# Fitting a nanobody to a DUF2325 protein

The surface this nanobody covers brings together both ends of the target chain, nearby strands and loops, and parts of two helical segments. The target is a bacterial DUF2325 domain-containing protein.

Target sequence: MSVVIVGGNDRMAGRYKDICSSYKCKSKVFTQMPADFENKIGKPDLVIVFTGTCSHKMLGGVKKHTEKSGTPVRHLHSSSASALKNLLSEYRS

Starting nanobody: QVKLQESGGGLVQPGGSLRLSCASSVPVSKLLQMGWYRQAPGKQRELVAGITRLGRTFYADSVKGRFTISRDDAKNTVFLQMNSLTTEDTAVYYCNALVLGSSPLSQYWGQGTQVTVSS

Computed backbone of the complex, before any changes:
Amino acid sequence: MSVVIVGGNDRMAGRYKDICSSYKCKSKVFTQMPADFENKIGKPDLVIVFTGTCSHKMLGGVKKHTEKSGTPVRHLHSSSASALKNLLSEYRS
Amino acid sequence: QVKLQESGGGLVQPGGSLRLSCASSVPVSKLLQMGWYRQAPGKQRELVAGITRLGRTFYADSVKGRFTISRDDAKNTVFLQMNSLTTEDTAVYYCNALVLGSSPLSQYWGQGTQVTVSS
Repeated sequence: MSVVIVGGNDRMAGRYKDICSSYKCKSKVFTQMPADFENKIGKPDLVIVFTGTCSHKMLGGVKKHTEKSGTPVRHLHSSSASALKNLLSEYRS
Repeated sequence: QVKLQESGGGLVQPGGSLRLSCASSVPVSKLLQMGWYRQAPGKQRELVAGITRLGRTFYADSVKGRFTISRDDAKNTVFLQMNSLTTEDTAVYYCNALVLGSSPLSQYWGQGTQVTVSS
């Protein structure tokens, strides 16, 4: 399963990738809005948005891209490792 | 292959209620997630509500507190209870299911059921 994580703390980016790997997920992590953000989201299986640490511009970009592509999106207000683990446990086989 | 069949749509006055049903051809307890989306004329399809395999629910802000998603594993059915309806809720409502094991995840859609809120 491939996931894109949007938001969160810059210092946690590596930990988010490790958590995803422990759930057998390939991941891209965007803690800040890069150039060409919508194209860089691509076509993952799931987009996870940390709404408490995500800018309005990033939220808008995710919404536009995922509404067009049909990609599932989940919102989490907390950007903690626990919150991510709990969510990913719902999508494991 | 997952087949989804919606029912329960119709015409209702503002302030009224409707309950949508989505029957699944496979056990709903084995699906990764089920949900309801809606599409009004000239607009993009939007998420309304979802329920995960483990029973966690989530909602669009526009329906929170008014709509309730639930699941009956014995009937292989997911429900959307819609209360306090307004004309802004008028749309075709689609049932959706996510299945693990494909890349990307496989999504399955029902044919949709029309909900019309009109005075």

Residues are numbered sequentially along each chain, not by an antibody convention. All structures and changes in binding here are predictions, and none is a measurement.

At the start, the binder's CDR1 loop meets target Y91, while CDR2 reaches R74, E90 and R92. CDR3 covers target M1, D45, G70, P72 and S93, and framework residue Q44 rests on target E67. Each variant is built on, and compared with, the best design so far, called the parent.

## Around target D45, E90 and P72

What does S103G do in the binder's CDR3? Predicted binding stays about the same, and the parent is kept. Serine only grazes target D45 and glycine makes no lasting contact, so there seems little to lose.

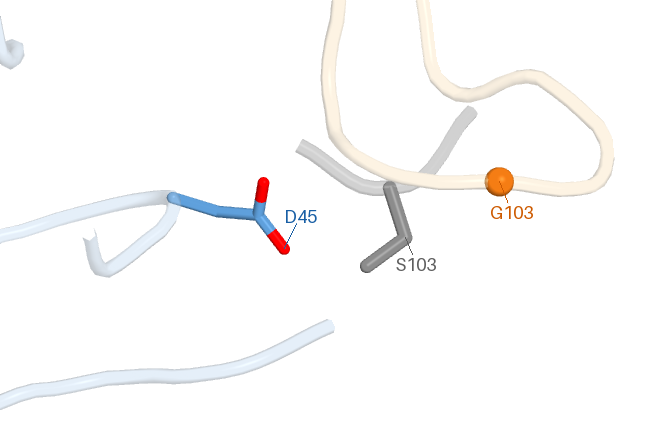
Binder replacement S103G beside target D45, with the old side chain gray, the new one orange and target residues blue. Throughout, dashed lines are the polar contacts of just the one model drawn; the description keeps to bonds found in a majority of the models.

How does the binder take R56Y in CDR2 together with L98I in CDR3? It is predicted to bind far worse. In the parent, R56 forms a salt bridge with target E90, and L98 lies against target P72. The variant has no reliable pose, and the effects of its two replacements cannot be separated.

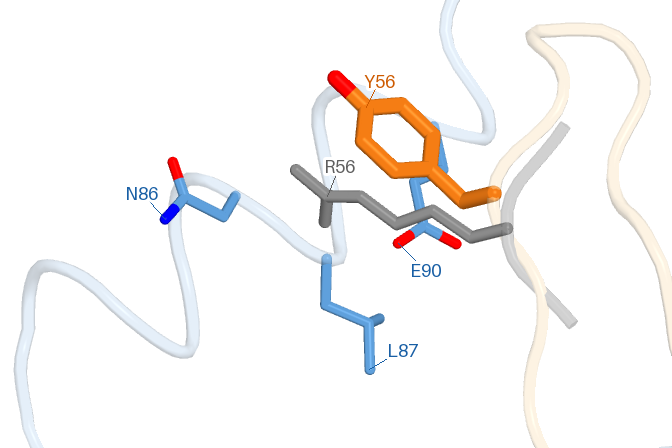
Binder replacement R56Y near target N86, L87 and E90.

And R56T on its own? The modelled interface improves, and this variant becomes the parent. Threonine trades the salt bridge for a hydrogen bond to target E90 while still lying against it. A short side chain may fit here more easily than a long, flexible one, even without the complementary charge.

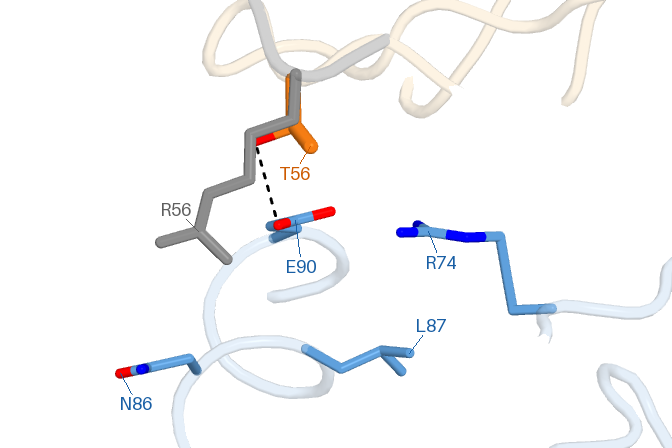
Binder replacement R56T with target R74, N86, L87 and E90.

## The patch around target R74, E90 and Y91

What follows when F58W enlarges an aromatic ring in CDR2? The variant is predicted to bind worse and is set aside. Both rings lie against target R74, so the contacts alone do not explain the loss.

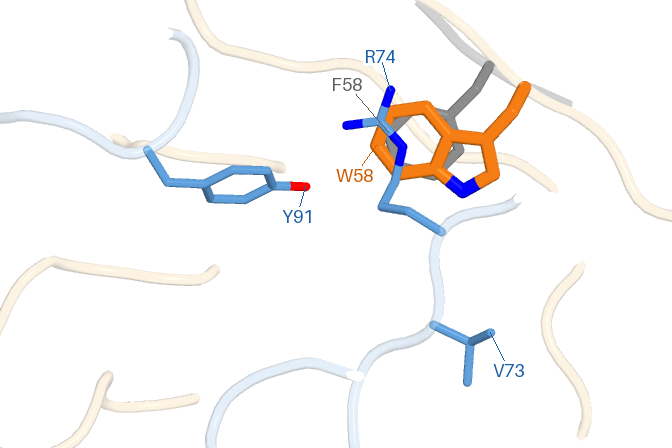
Binder replacement F58W with target V73, R74 and Y91.

What if T52K puts a positive charge in CDR2, near target E90? The modelled interface deteriorates sharply. The parent's threonine sits against E90, whereas the lysine variant cannot be placed with confidence. Perhaps there is too little room for lysine, whatever its attraction to glutamate.

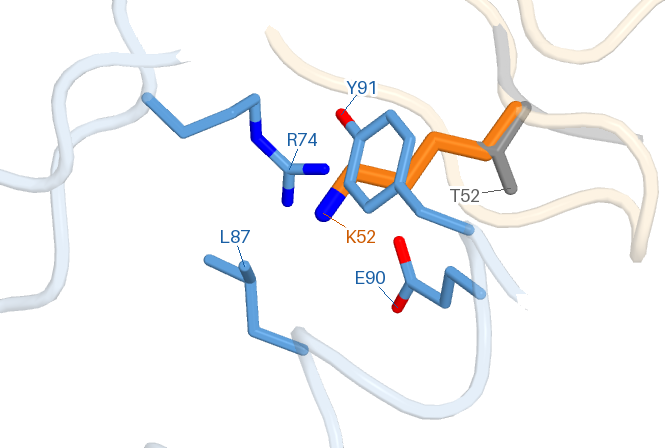
Binder replacement T52K, laid onto the parent's pose, with target R74, L87, E90 and Y91.

How do two new aromatics fare, Q33F in CDR1 and L98W in CDR3? Predicted binding is far worse, with no dependable pose. In the parent, Q33 touches and hydrogen-bonds to target Y91, and L98 covers target P72. Phenylalanine cannot supply that bond and both replacements add bulk, so either could be responsible.

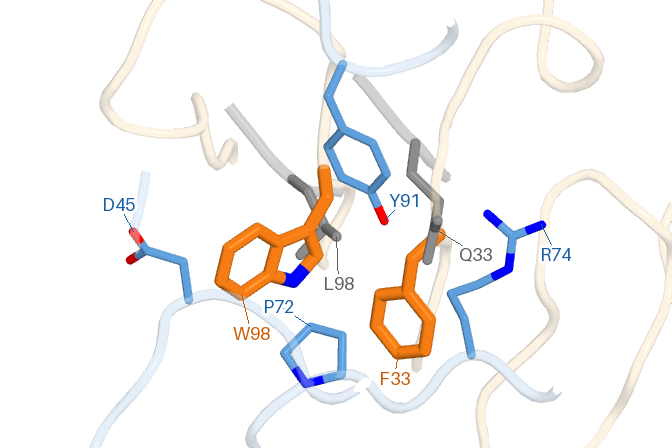
Binder replacements Q33F and L98W with target D45, P72, R74 and Y91.

What comes of pairing T56V in CDR2 with L100R in CDR3? The modelled interface is about as good as before, so the parent stays. Valine still touches target E90 but loses the hydrogen bond. Arginine keeps leucine's contact with target S93 and adds a hydrogen bond to the backbone of target Y91. These changes may cancel, or each may matter little.

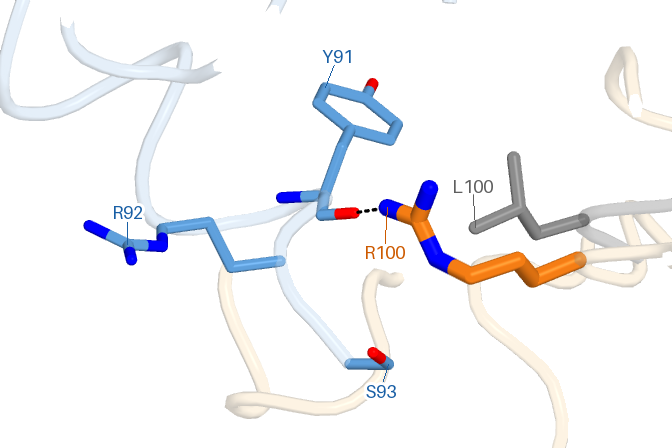
Binder replacement L100R with target Y91, R92 and S93.

What happens when Q33N accompanies F58W? This variant is predicted to bind far worse. No trustworthy pose shows what becomes of the contacts from Q33 to target Y91 and from F58 to target R74. F58W alone costs less, which suggests that the shorter amide adds to the damage, perhaps by falling short of Y91.

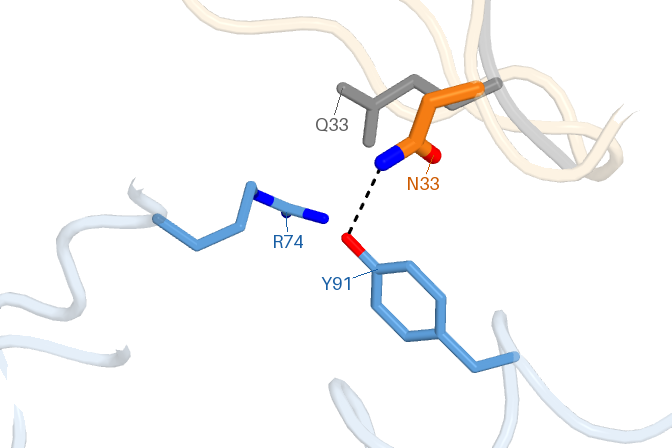
Binder replacement Q33N with target R74 and Y91.

## Across target P72, E90, Y91 and R74

What about L98G with S103L, both in CDR3? The modelled interface deteriorates greatly, leaving the pose uncertain. Glycine removes the side chain that covers target P72, while leucine adds bulk where serine only brushes target D45. Lost packing on the proline is a plausible cause, but this pair does not isolate it.

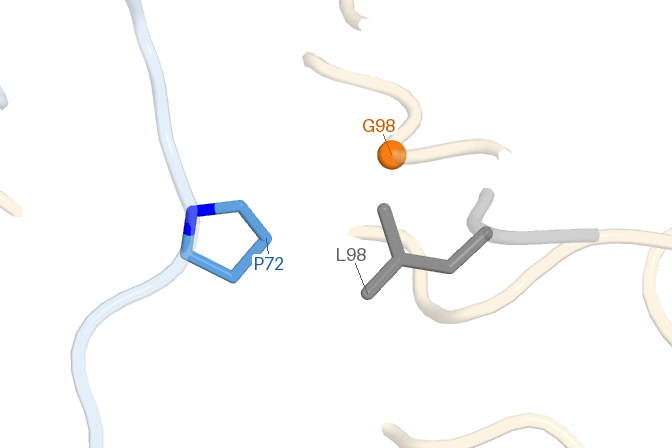
Binder replacement L98G beside target P72.

Q33E keeps nearly the same shape in CDR1, so how does it compare? It is predicted to bind far worse, and no clear pose emerges. Glutamine's neutral amide, which bonds to target Y91, can both donate and accept hydrogen bonds. Charged glutamate only accepts them and is costly to take out of water, and either difference could matter.

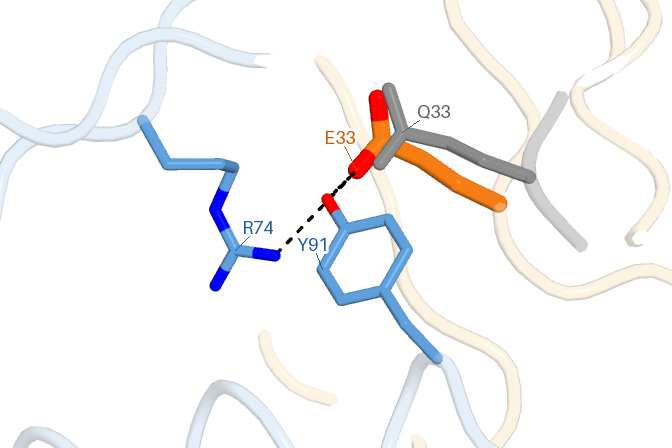
Binder replacement Q33E with target R74 and Y91.

Does trimming CDR2 with T56A make a difference? Predicted binding is essentially unchanged, and threonine stays. Alanine touches target E90 without a hydrogen bond; elsewhere, binder T52 gains contact with target Y91 and binder L100 loses target S93. The earlier gain from R56T therefore probably owes more to removing arginine than to adding a hydroxyl.

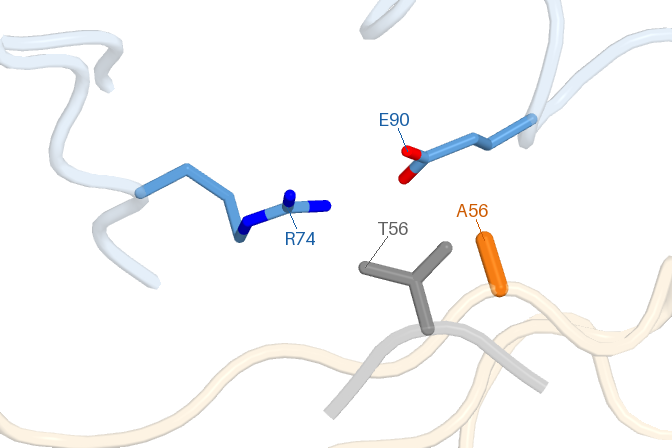
Binder replacement T56A with target R74 and E90.

What if F58M exchanges the CDR2 ring for a flexible chain? The modelled interface deteriorates markedly. Methionine still lies against target R74, so no lost partner accounts for this. Taken with F58W, it suggests that phenylalanine's flat face and moderate size suit the arginine.

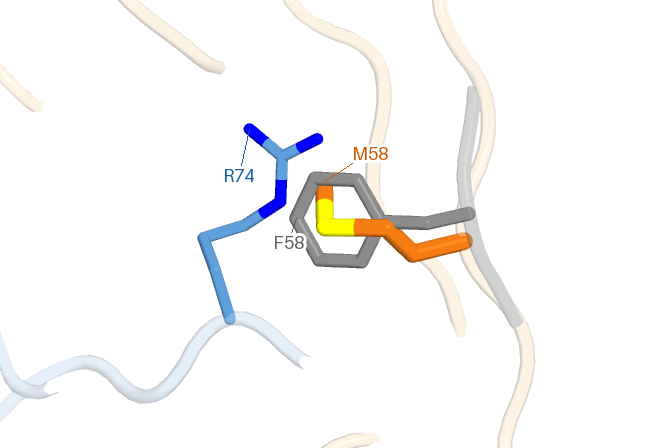
Binder replacement F58M beside target R74.

And methionine in CDR1, as Q33M? Predicted binding is far worse, and the binder finds no convincing pose. Methionine has roughly glutamine's length but lacks the amide that bonds to target Y91. The variants at this position together suggest a need for both reach and a neutral polar tip.

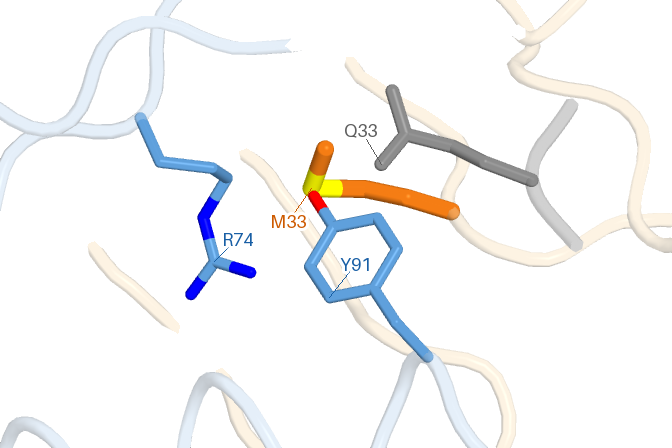
Binder replacement Q33M with target R74 and Y91.

## Target D45 and the chain ends

What does P104R bring to CDR3? The variant is predicted to bind better and becomes the parent. Proline hardly reaches target D45, whereas arginine forms a salt bridge with it. Binder S103 also gains a backbone-to-backbone hydrogen bond with target M1, binder L100 shifts from target S93 to R92, and binder R53 loses its bond to the R92 backbone. The charge pair probably helps, and removing proline may also let the loop settle differently.

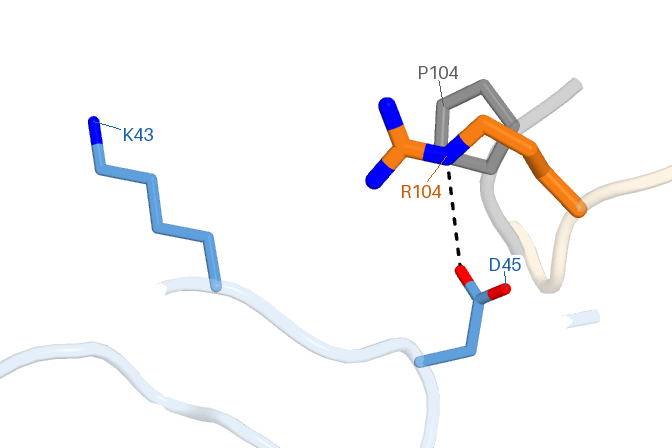
Binder replacement P104R with target K43 and D45.

How does L32N in CDR1 combine with S103G in CDR3? The modelled interface improves, and both replacements pass into the new parent. Asparagine keeps leucine's contact with target Y91 and adds hydrogen bonds to the backbone of target E90 and R92. Glycine preserves the backbone bond to target M1, while binder L100 regains target S93 and binder L105 reaches Y91. The new hydrogen bonds offer a likely explanation, but neither replacement is tested alone on this parent.

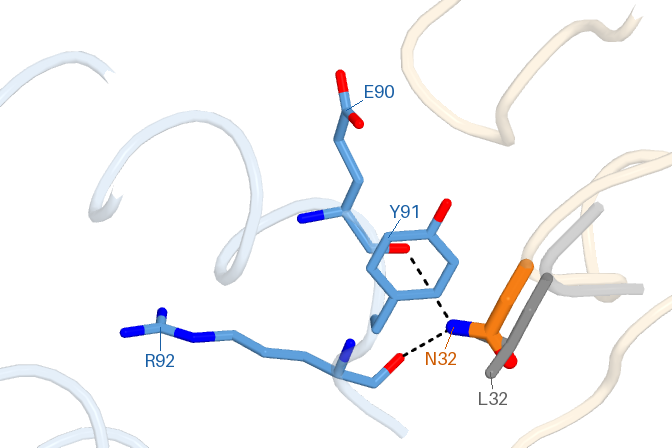
Binder replacement L32N with target E90, Y91 and R92.

What does another CDR3 arginine, S102R, do? Predicted binding holds about level, and the parent is kept. Neither serine nor arginine makes steady contact with the target, so the added charge appears to have no partner.

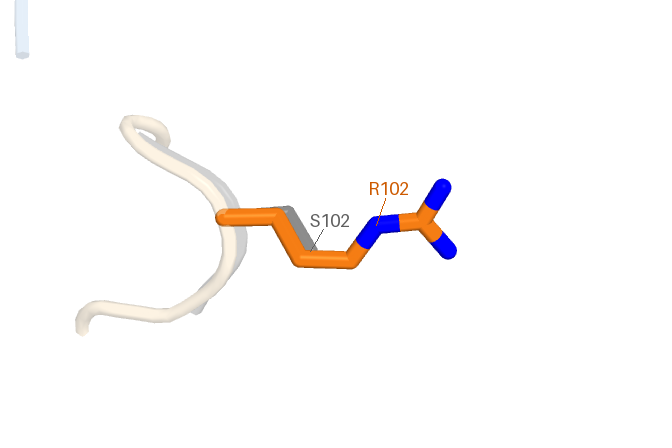
Binder replacement S102R, with no target residue close enough to be drawn.

## The whole interface

The best design carries L32N, R56T, S103G and P104R. It is predicted to bind far better than the starting nanobody, and its interface is modelled with confidence.

Final nanobody: QVKLQESGGGLVQPGGSLRLSCASSVPVSKLNQMGWYRQAPGKQRELVAGITRLGTTFYADSVKGRFTISRDDAKNTVFLQMNSLTTEDTAVYYCNALVLGSGRLSQYWGQGTQVTVSS

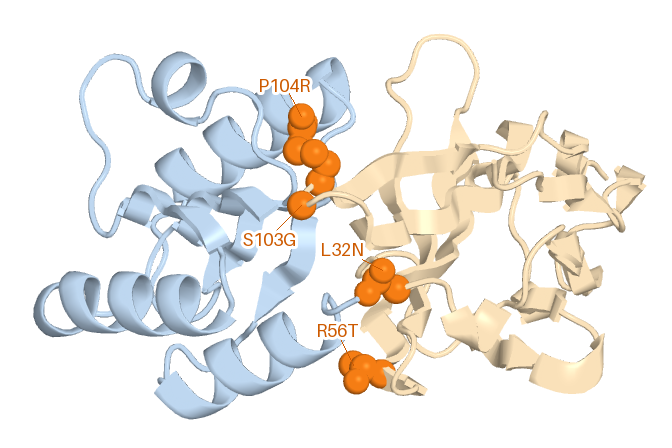
The final complex, with the target pale blue, the binder pale orange and side chains that differ from the start as orange spheres.

What, then, does this target want from a binder? In CDR1, the predictions favor neutral amides: glutamine at 33 for target Y91, and asparagine at 32 for the backbone on either side of it. In CDR2, they favor phenylalanine at 58 against target R74 and compact residues at 52 and 56 beside target E90, with the hydrogen bond from 56 apparently optional.

In CDR3, the favored design pairs arginine at 104 with target D45 and keeps L98 on target P72. Binder L100 and L105 cover the target's chain ends, the backbone at 103 bonds to target M1, and Q107 bonds to the backbone of target G70.

The predictions argue against replacing binder Q33 or F58, and against long, positively charged side chains at 52 or 56, despite the nearby glutamate. Binder L98 also seems best left alone, though it is only ever changed alongside another residue. An opposite charge nearby is not enough: the predictions appear to favor a charged side chain where it has both a partner and room to reach it.